Engineer: The target is a bacterial anti-sigma factor antagonist. Its site is a mostly helical surface with a few loop residues, and the binder is a nanobody.

Target sequence: MDIQIEYRTPYMVVYLSGEVDLHSSPSAREVILDCMKKKMPLLVDLSGVSYMDSSGVASLVEGYQAARKQSLDFALVAVAQSAMNVLKLARLDKVFPIHASLDDVV

Starting nanobody: EVQLVESGGGLVQPGGSLTLSCAASGFTFSGNITAWYRQAPGKKRELVAYIFDGSGIDYMKSVKGRFTISRDNAKNSVYLQMNSLRAEDTAVYYCAALNTREAWFYWGQGTLVTVSS

The predicted pose of the binder on its target:
């Protein structure tokens, strides 16, 4: 799994690519929560995600919870079908703010 | 108020076994994602295992075949059976659960497992 971070005013943008699973999700969790510690609104781009399981979903929810505790915007962007499938199984596809592309937000 | 309470930690010899339990109040494990995490002194908290009705069960590589996560819906409890324990399994173990309807992650207070001869 690969993680790329970019600043697009006013957002931090985190790009996850590859497999977000039990092995890799701790790294995604750490990066997402570190961004929340910087007290910046966050977008998580999932266009490069080839696989996601419940551990990946848990990492996203933890970030979203951290954002809500601080009244910061948090959204998912360009959610690949593999990640969308797991979000739908967990009924979170209607709970997360989701945008089709970064251009819809920034 | 949601509370998750872990129990079953303690001191055990290498090769031994422990069963950790997590009981919930104000929360139902069935239909939600539940996990066990652990944190050793000076290390990052790591995901040990999860259970979810929709995507099943998985384990971190170093515990696969030795640890078993399970859920008892009638008791609203989640368990971690830990067999063939090693010194590197020494950590505080946390029960964690995600309420998928709220998108909210809850943590227990932790239970200490010490594996030493």
């Amino acid at each position: 799994m690969d993680i790329q971070i970019e600043y697009r005013t006013p957002y931090m943008v985190v790009y996850l690519s590859g497999e977000v699973d039990l092995h890799s999700s701790p790294s995604a969790r750490e990066v997402i929560l570190d961004c929340m510690k910087k007290k910046m609104p966050l977008l998580v781009d999932l266009s490069g995600v080839s696989y996601m399981d419940s551990s990946g979903v848990a990492s996203l929810v933890e970030g979203y919870q951290a954002a809500r505790k601080q009244s910061l915007d948090f959204a998912l962007v360009a959610v690949a079908q593999s990640a969308m499938n797991v979000l739908k199984l967990a009924r979170l596809d209607k709970v997360f703010p989701i945008h089709a592309s970064l251009d819809d937000v920034v | 108020e949601v509370q998750l309470v872990e129990s079953g930690g303690g001191l055990v010899q290498p090769g031994g076994s422990l069963t950790l339990s997590c009981a919930a109040s104000g929360f139902t494990f069935s239909g939600n994602i539940t996990a066990w995490y652990r944190q050793a002194p000076g290390k990052k908290r790591e995901l040990v295992a999860y259970i979810f009705d929709g995507s099943g069960i998985d384990y971190m590589k170093s515990v696969k075949g030795r640890f078993t996560i399970s859920r008892d819906n009638a008791k609203n409890s989640v368990y971690l059976q830990m067999n063939s324990l090693r010194a590197e399994d020494t950590a505080v173990y946390y029960c964690a659960a995600l309420n998928t309807r709220e998108a909210w992650f809850y943590w227990g207070q932790g239970t200490l497992v010490t594996v030493s001869s």

Analyst: Every structure and every verdict on binding here is computed from a model, not measured. Numbering is sequential along each chain, with no antibody scheme. Each mutant is compared with the parent sequence, meaning the best design so far.

Engineer: Which way does D58L shift predicted affinity?

Analyst: Downward; affinity likely drops sharply. D58 in the binder's CDR2 lies near target D53, so removing one of two negative charges might seem helpful. Yet the leucine mutant has no reliable pose, and the contacts don't explain why.

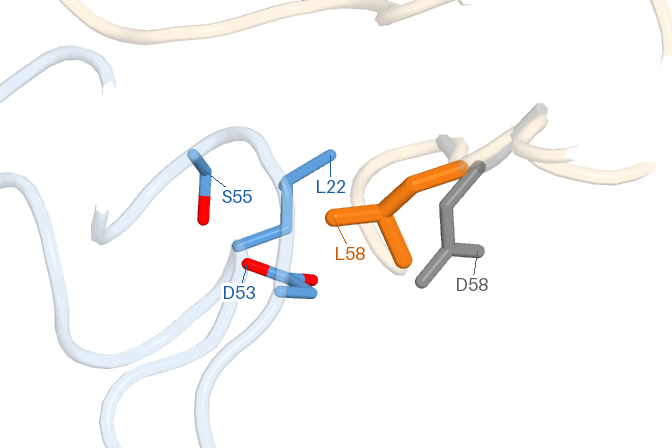
D58L laid onto the parent's pose, with the old side chain gray, the new one orange and target L22, D53 and S55 blue. In every panel, a dashed line is a polar contact in that particular model; the text follows the consensus of the predictions, so the two can differ.

Engineer: Where does A103G stand relative to the parent sequence?

Analyst: Far behind in predicted binding. This CDR3 alanine rests against target V61 and Y64, and its backbone hydrogen-bonds to target R68. With glycine, the binder's placement becomes uncertain, perhaps because the methyl group is gone and the loop is more flexible.

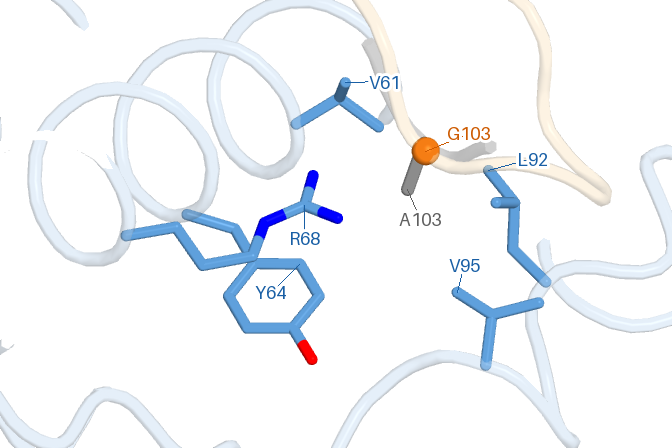
A103G on the parent's pose, with target V61, Y64, R68, L92 and V95.

Engineer: Is binding diminished in the T100M mutant?

Analyst: Yes, it is predicted to be greatly diminished. T100 in CDR3 touches target A90 and L92 and hydrogen-bonds to the A90 backbone. Methionine gives no dependable complex. It is longer and lacks the hydroxyl, and either difference could matter.

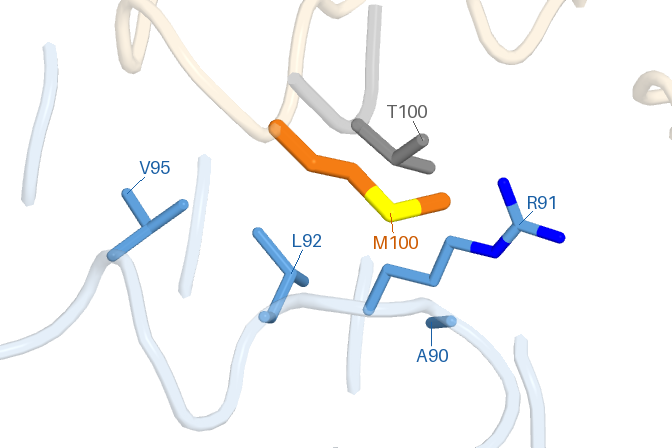
T100M beside target A90, R91, L92 and V95.

Engineer: In which direction does Y50R move affinity?

Analyst: Steeply downward, by prediction. Y50 in CDR2 lies across target L22, D53, S54 and S55, with a hydrogen bond to D53. Arginine could in principle pair with that aspartate, but no convincing pose emerges. The ring's broad packing is probably hard to replace.

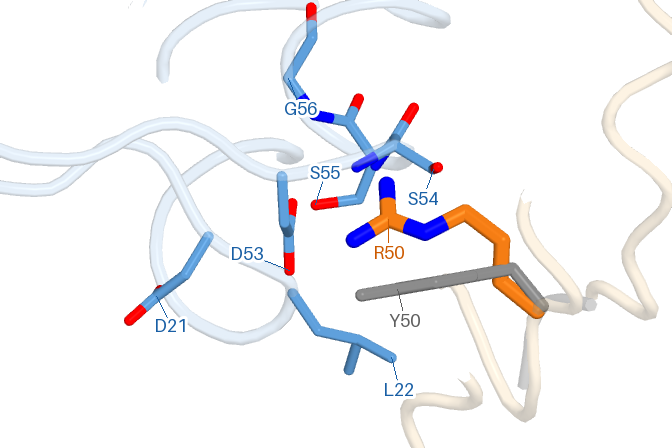
Y50R on the parent's pose, near target L22, D53, S54 and S55.

Engineer: How does A103Y compare with the parent sequence?

Analyst: Its predicted binding is far behind. The pose is unresolved, but tyrosine may be too bulky for alanine's place against target V61 and Y64. Taken with glycine, this suggests room for a small side chain and little more.

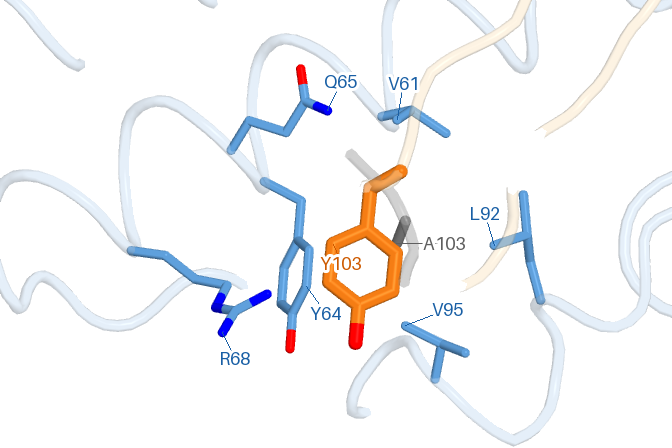
A103Y among target V61, Y64, Q65 and R68.

Engineer: Does Y59T diminish binding?

Analyst: Yes, the predicted loss is large. Y59 in CDR2 only grazes target L22, yet the threonine mutant cannot be placed with confidence. So slight a contact doesn't account for the result.

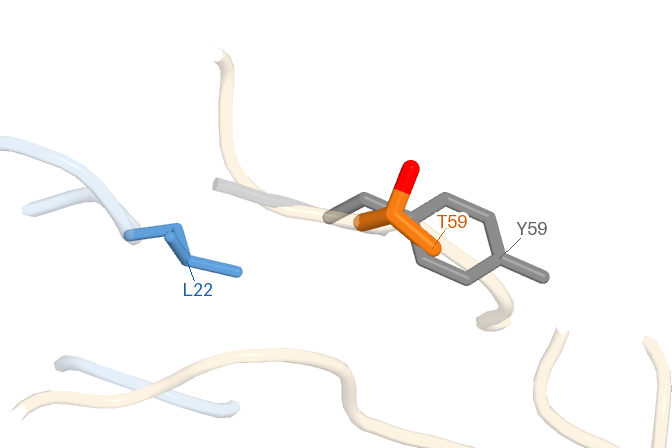
Y59T on the parent's pose, near target L22.

Engineer: Predict how Y50K shifts affinity.

Analyst: Downward; a large drop is expected, with no trustworthy pose. Like arginine, lysine puts a flexible, positive chain where tyrosine covers target L22 and D53 through S55. Opposite charge to target D53 apparently cannot make up for the ring and its hydroxyl.

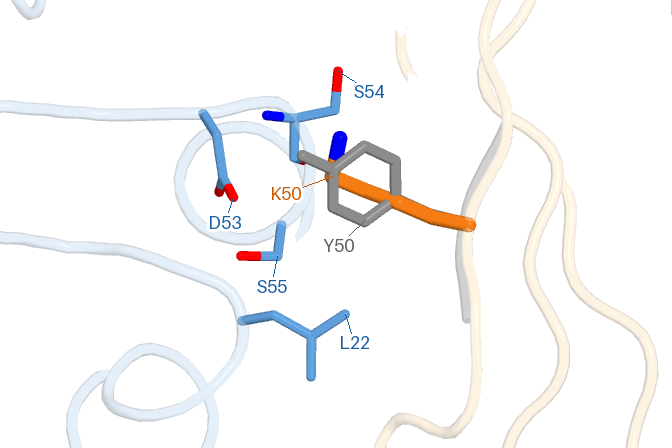
Y50K on the parent's pose, with target L22, D53, S54 and S55.

Engineer: Where does L98V stand against the parent sequence?

Analyst: Far ahead in predicted binding, so it becomes the parent sequence. Valine at this CDR3 position touches target A58 and V61, as leucine does. Elsewhere, binder F52 gains packing against target S54, and binder W107 gains a hydrogen bond to target E62. The shorter side chain may let the nanobody settle more comfortably on the helix.

There are apparent costs too. Binder T100 loses target L92, binder W104 loses target K69, and binder R45 comes close to target R29, another positive charge.

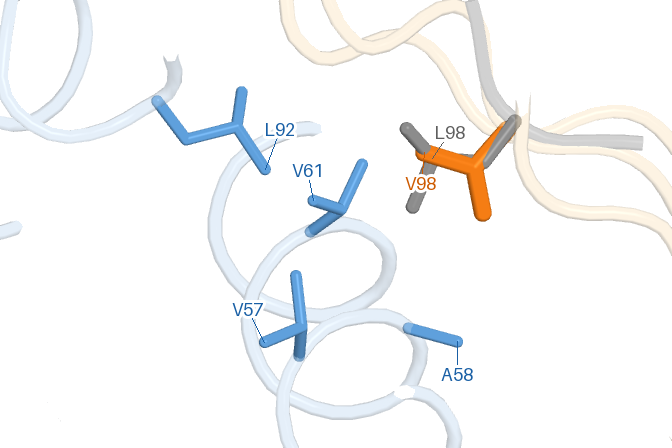
L98V facing target V57, A58, V61 and L92.

Engineer: Is binding diminished with T100W?

Analyst: Yes, severely in the prediction. In the current parent, threonine sits against target A90. Tryptophan leaves the complex poorly defined, plausibly because its double ring is too large for that spot.

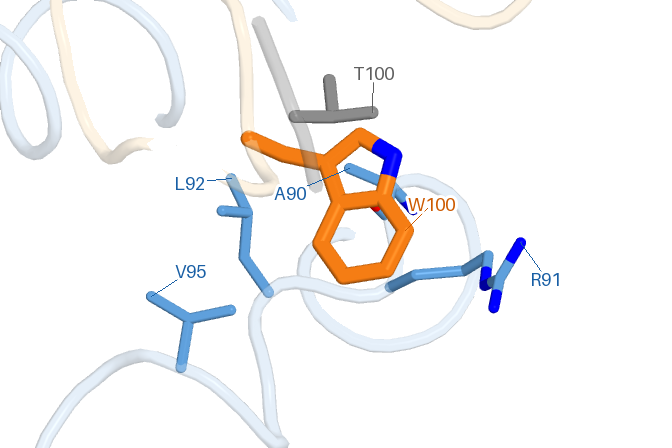
T100W on the parent's pose, with target A90, R91, L92 and V95.

Engineer: Which way does R101F move affinity?

Analyst: Downward; predicted affinity falls a long way. R101 in CDR3 just brushes target V95. Phenylalanine might seem a better partner for valine, but it yields no credible pose. The contacts offer no clear reason.

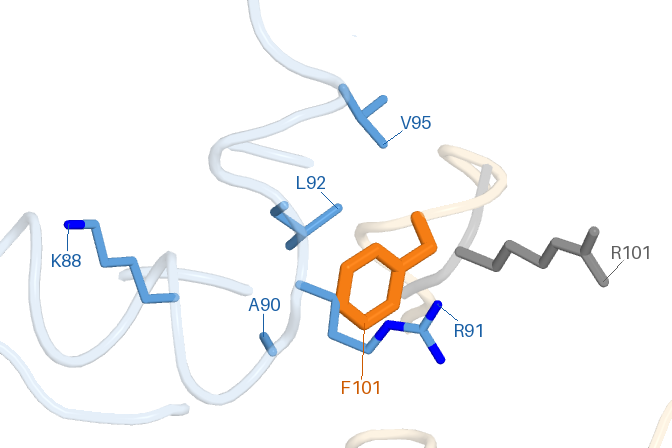
R101F on the parent's pose, near target K88, A90, R91, L92 and V95.

Engineer: Where does T100I rank beside the parent sequence?

Analyst: Far behind in modeled binding, without a settled pose. Isoleucine keeps threonine's branching but replaces the hydroxyl with an ethyl group. Even that modest gain in nonpolar bulk seems unwelcome next to target A90.

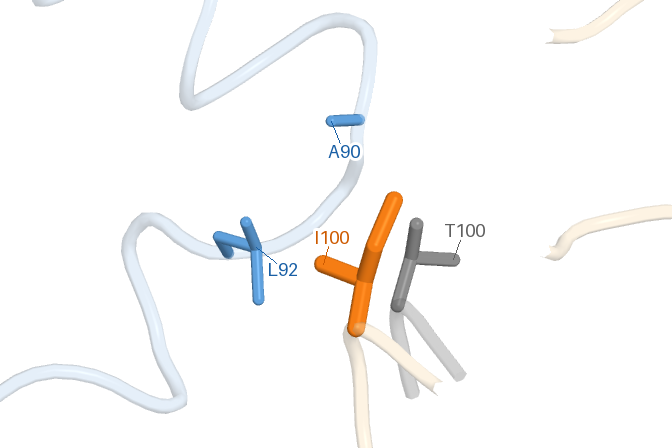
T100I beside target A90 and L92.

Engineer: Does the Y59R mutant lose binding?

Analyst: Yes, it is predicted to lose a great deal, and its placement is uncertain. Both replacements fare poorly despite tyrosine's marginal contact with target L22. The ring may support the nanobody's own structure, though the interface doesn't show that.

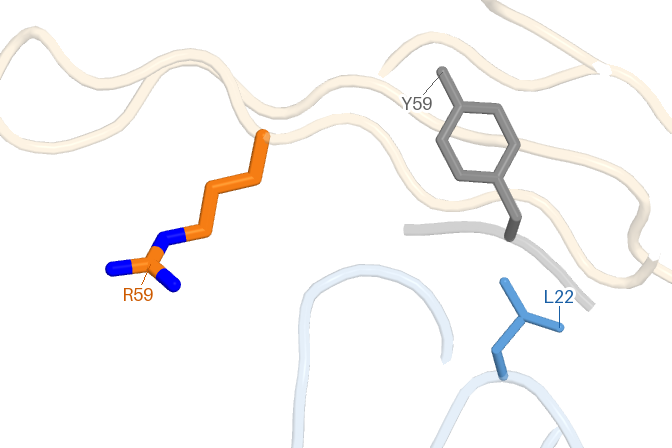
Y59R on the parent's pose, near target L22.

Engineer: In which direction does S55D shift affinity?

Analyst: Upward; affinity is predicted to rise, and the mutation joins L98V in the parent sequence. The binder's S55, in CDR2, hydrogen-bonds to target S54. Aspartate keeps that bond, adds one to the same residue's backbone and packs against it. A carboxylate can accept hydrogen bonds from both a hydroxyl and a backbone amide, which may explain the gain.

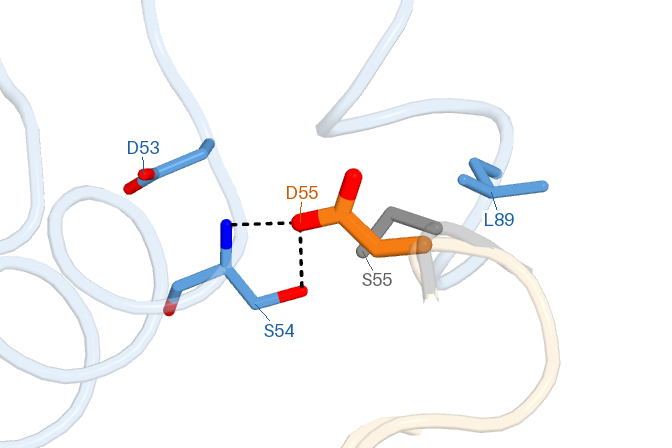
Binder S55D with target D53, S54 and L89.

Engineer: How does T100L stand relative to the parent sequence?

Analyst: Far behind in predicted binding, with no reliable geometry to inspect. Methionine, tryptophan, isoleucine and leucine are all larger and more hydrophobic than threonine. Limited room by target A90 would fit all four results, as would a need for the hydroxyl.

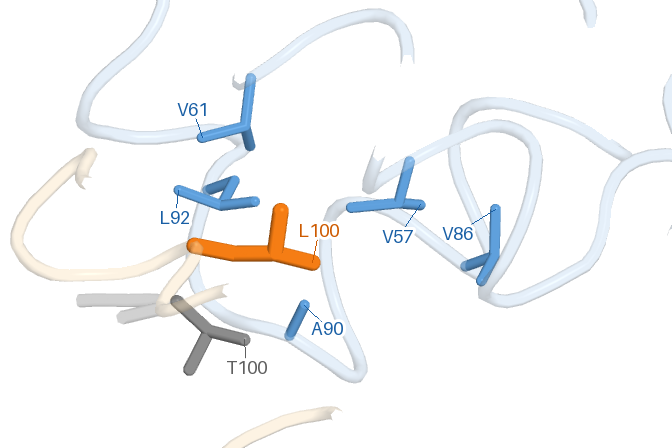
T100L on the parent's pose, among target V57, V61, V86, A90 and L92.

Engineer: Is binding diminished in I33N?

Analyst: Yes, it is expected to be much weaker. I33 in CDR1 nestles against target S54 and V57, whereas the asparagine mutant has no clear pose. The two side chains are similar in size, so losing a nonpolar surface against the valine is a plausible cause.

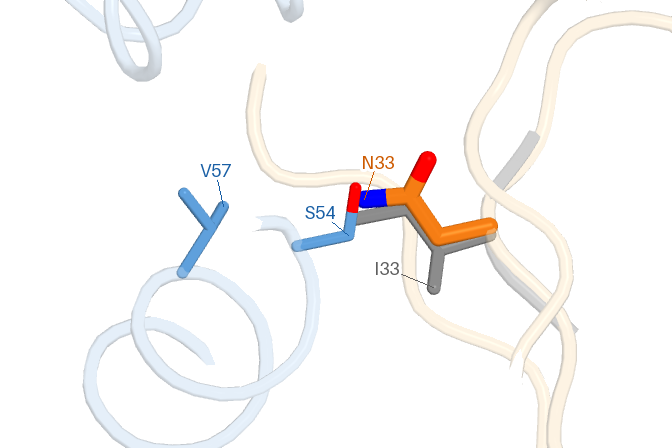
I33N on the parent's pose, with target S54 and V57.

Engineer: Predict which way F105I moves affinity.

Analyst: Upward; modeled affinity rises, and the mutation is carried forward. F105 in CDR3 touches target A58 and E62, and its backbone hydrogen-bonds to target Q65. Isoleucine gives up A58 but keeps the rest. Binder T100 regains target L92 and binder W104 regains target K69, while binder F52 loses target S54 and binder W107 loses its packing and hydrogen bond with target E62.

The smaller side chain may let CDR3 sit differently. With contacts both gained and lost, no single one explains the result.

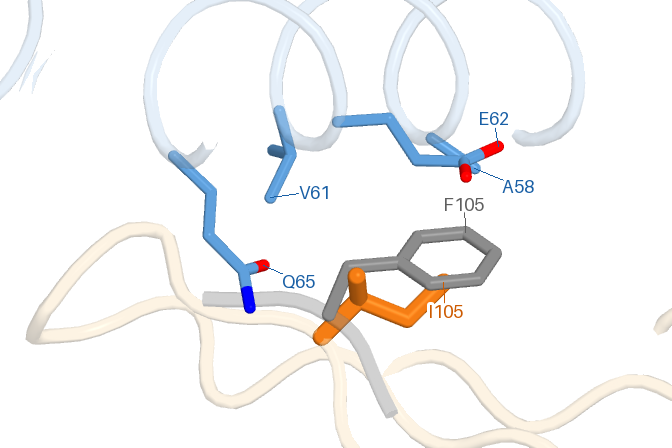
F105I beside target A58, V61, E62 and Q65.

Engineer: Where does W104L stand against the parent sequence?

Analyst: Behind it in predicted binding. W104 in CDR3 spans target Q65, R68 and K69, while leucine reaches only Q65. Binder F52 recovers target S54, but binder T100 loses target L92. Tryptophan's broad face probably covers those long polar side chains in a way leucine cannot.

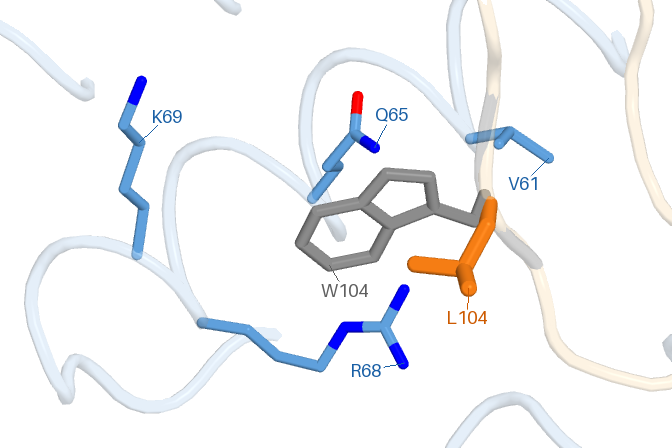
W104L with target V61, Q65, R68 and K69.

Engineer: Is binding diminished in the D55S mutant?

Analyst: No, predicted binding is about the same, and the parent sequence keeps aspartate. Serine retains a hydrogen bond to target S54 but loses the backbone bond and the packing. Those extra contacts seem to matter little with F105I present, which tempers the earlier case for aspartate.

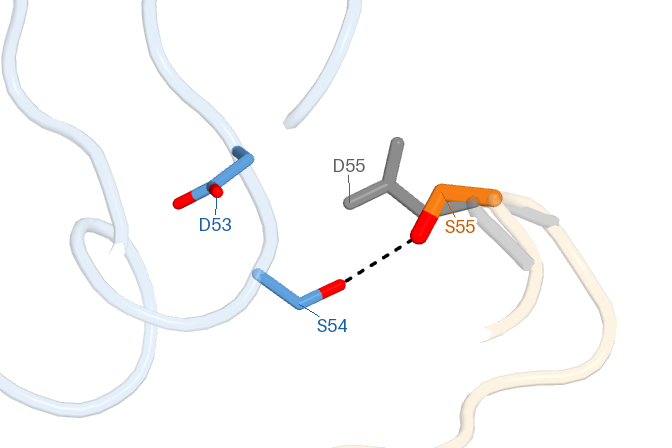
Binder D55S beside target D53 and S54.

Engineer: Which design is best overall?

Analyst: L98V+S55D+F105I. Its predicted binding is far better than the start's, and its interface is modeled with confidence. L98V makes the largest step.

Final nanobody: EVQLVESGGGLVQPGGSLTLSCAASGFTFSGNITAWYRQAPGKKRELVAYIFDGDGIDYMKSVKGRFTISRDNAKNSVYLQMNSLRAEDTAVYYCAAVNTREAWIYWGQGTLVTVSS

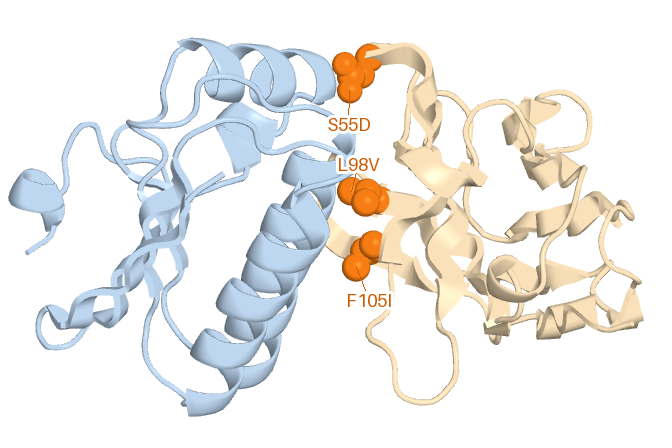
The whole final complex, with the target pale blue, the binder pale orange and the side chains that differ from the start as orange spheres.

Engineer: What does this target want from a binder?

Analyst: In CDR3, the predictions favor mostly compact side chains against the target's helices. That means valine at binder position 98 against target A58 and V61, threonine at 100 against target A90 and L92, and alanine at 103 against target V61 and Y64. Isoleucine is preferred to phenylalanine at 105, beside target E62. Position 104 is the place for bulk, with tryptophan lying across target Q65, R68 and K69, while the loop's backbone hydrogen-bonds to target Q65 and R68.

Around target D53 and S54, they favor an aromatic tyrosine at binder position 50 and a nonpolar isoleucine at 33. Binder position 55 takes a small hydrogen-bonding residue, with aspartate and serine about level in the final design. Binder F52 packs against target L89 and A90, framework L47 meets target L22 and S55, and framework K44 forms a salt bridge with target E30, though no mutant tests these three.

In the binder, the predictions argue against larger hydrophobic residues at 100, glycine or tyrosine at 103, positive chains at 50, asparagine at 33 and leucine at 104. They also favor keeping D58, Y59 and R101. Their contacts look slight or even unfavorable, yet every replacement tried brings a large predicted loss.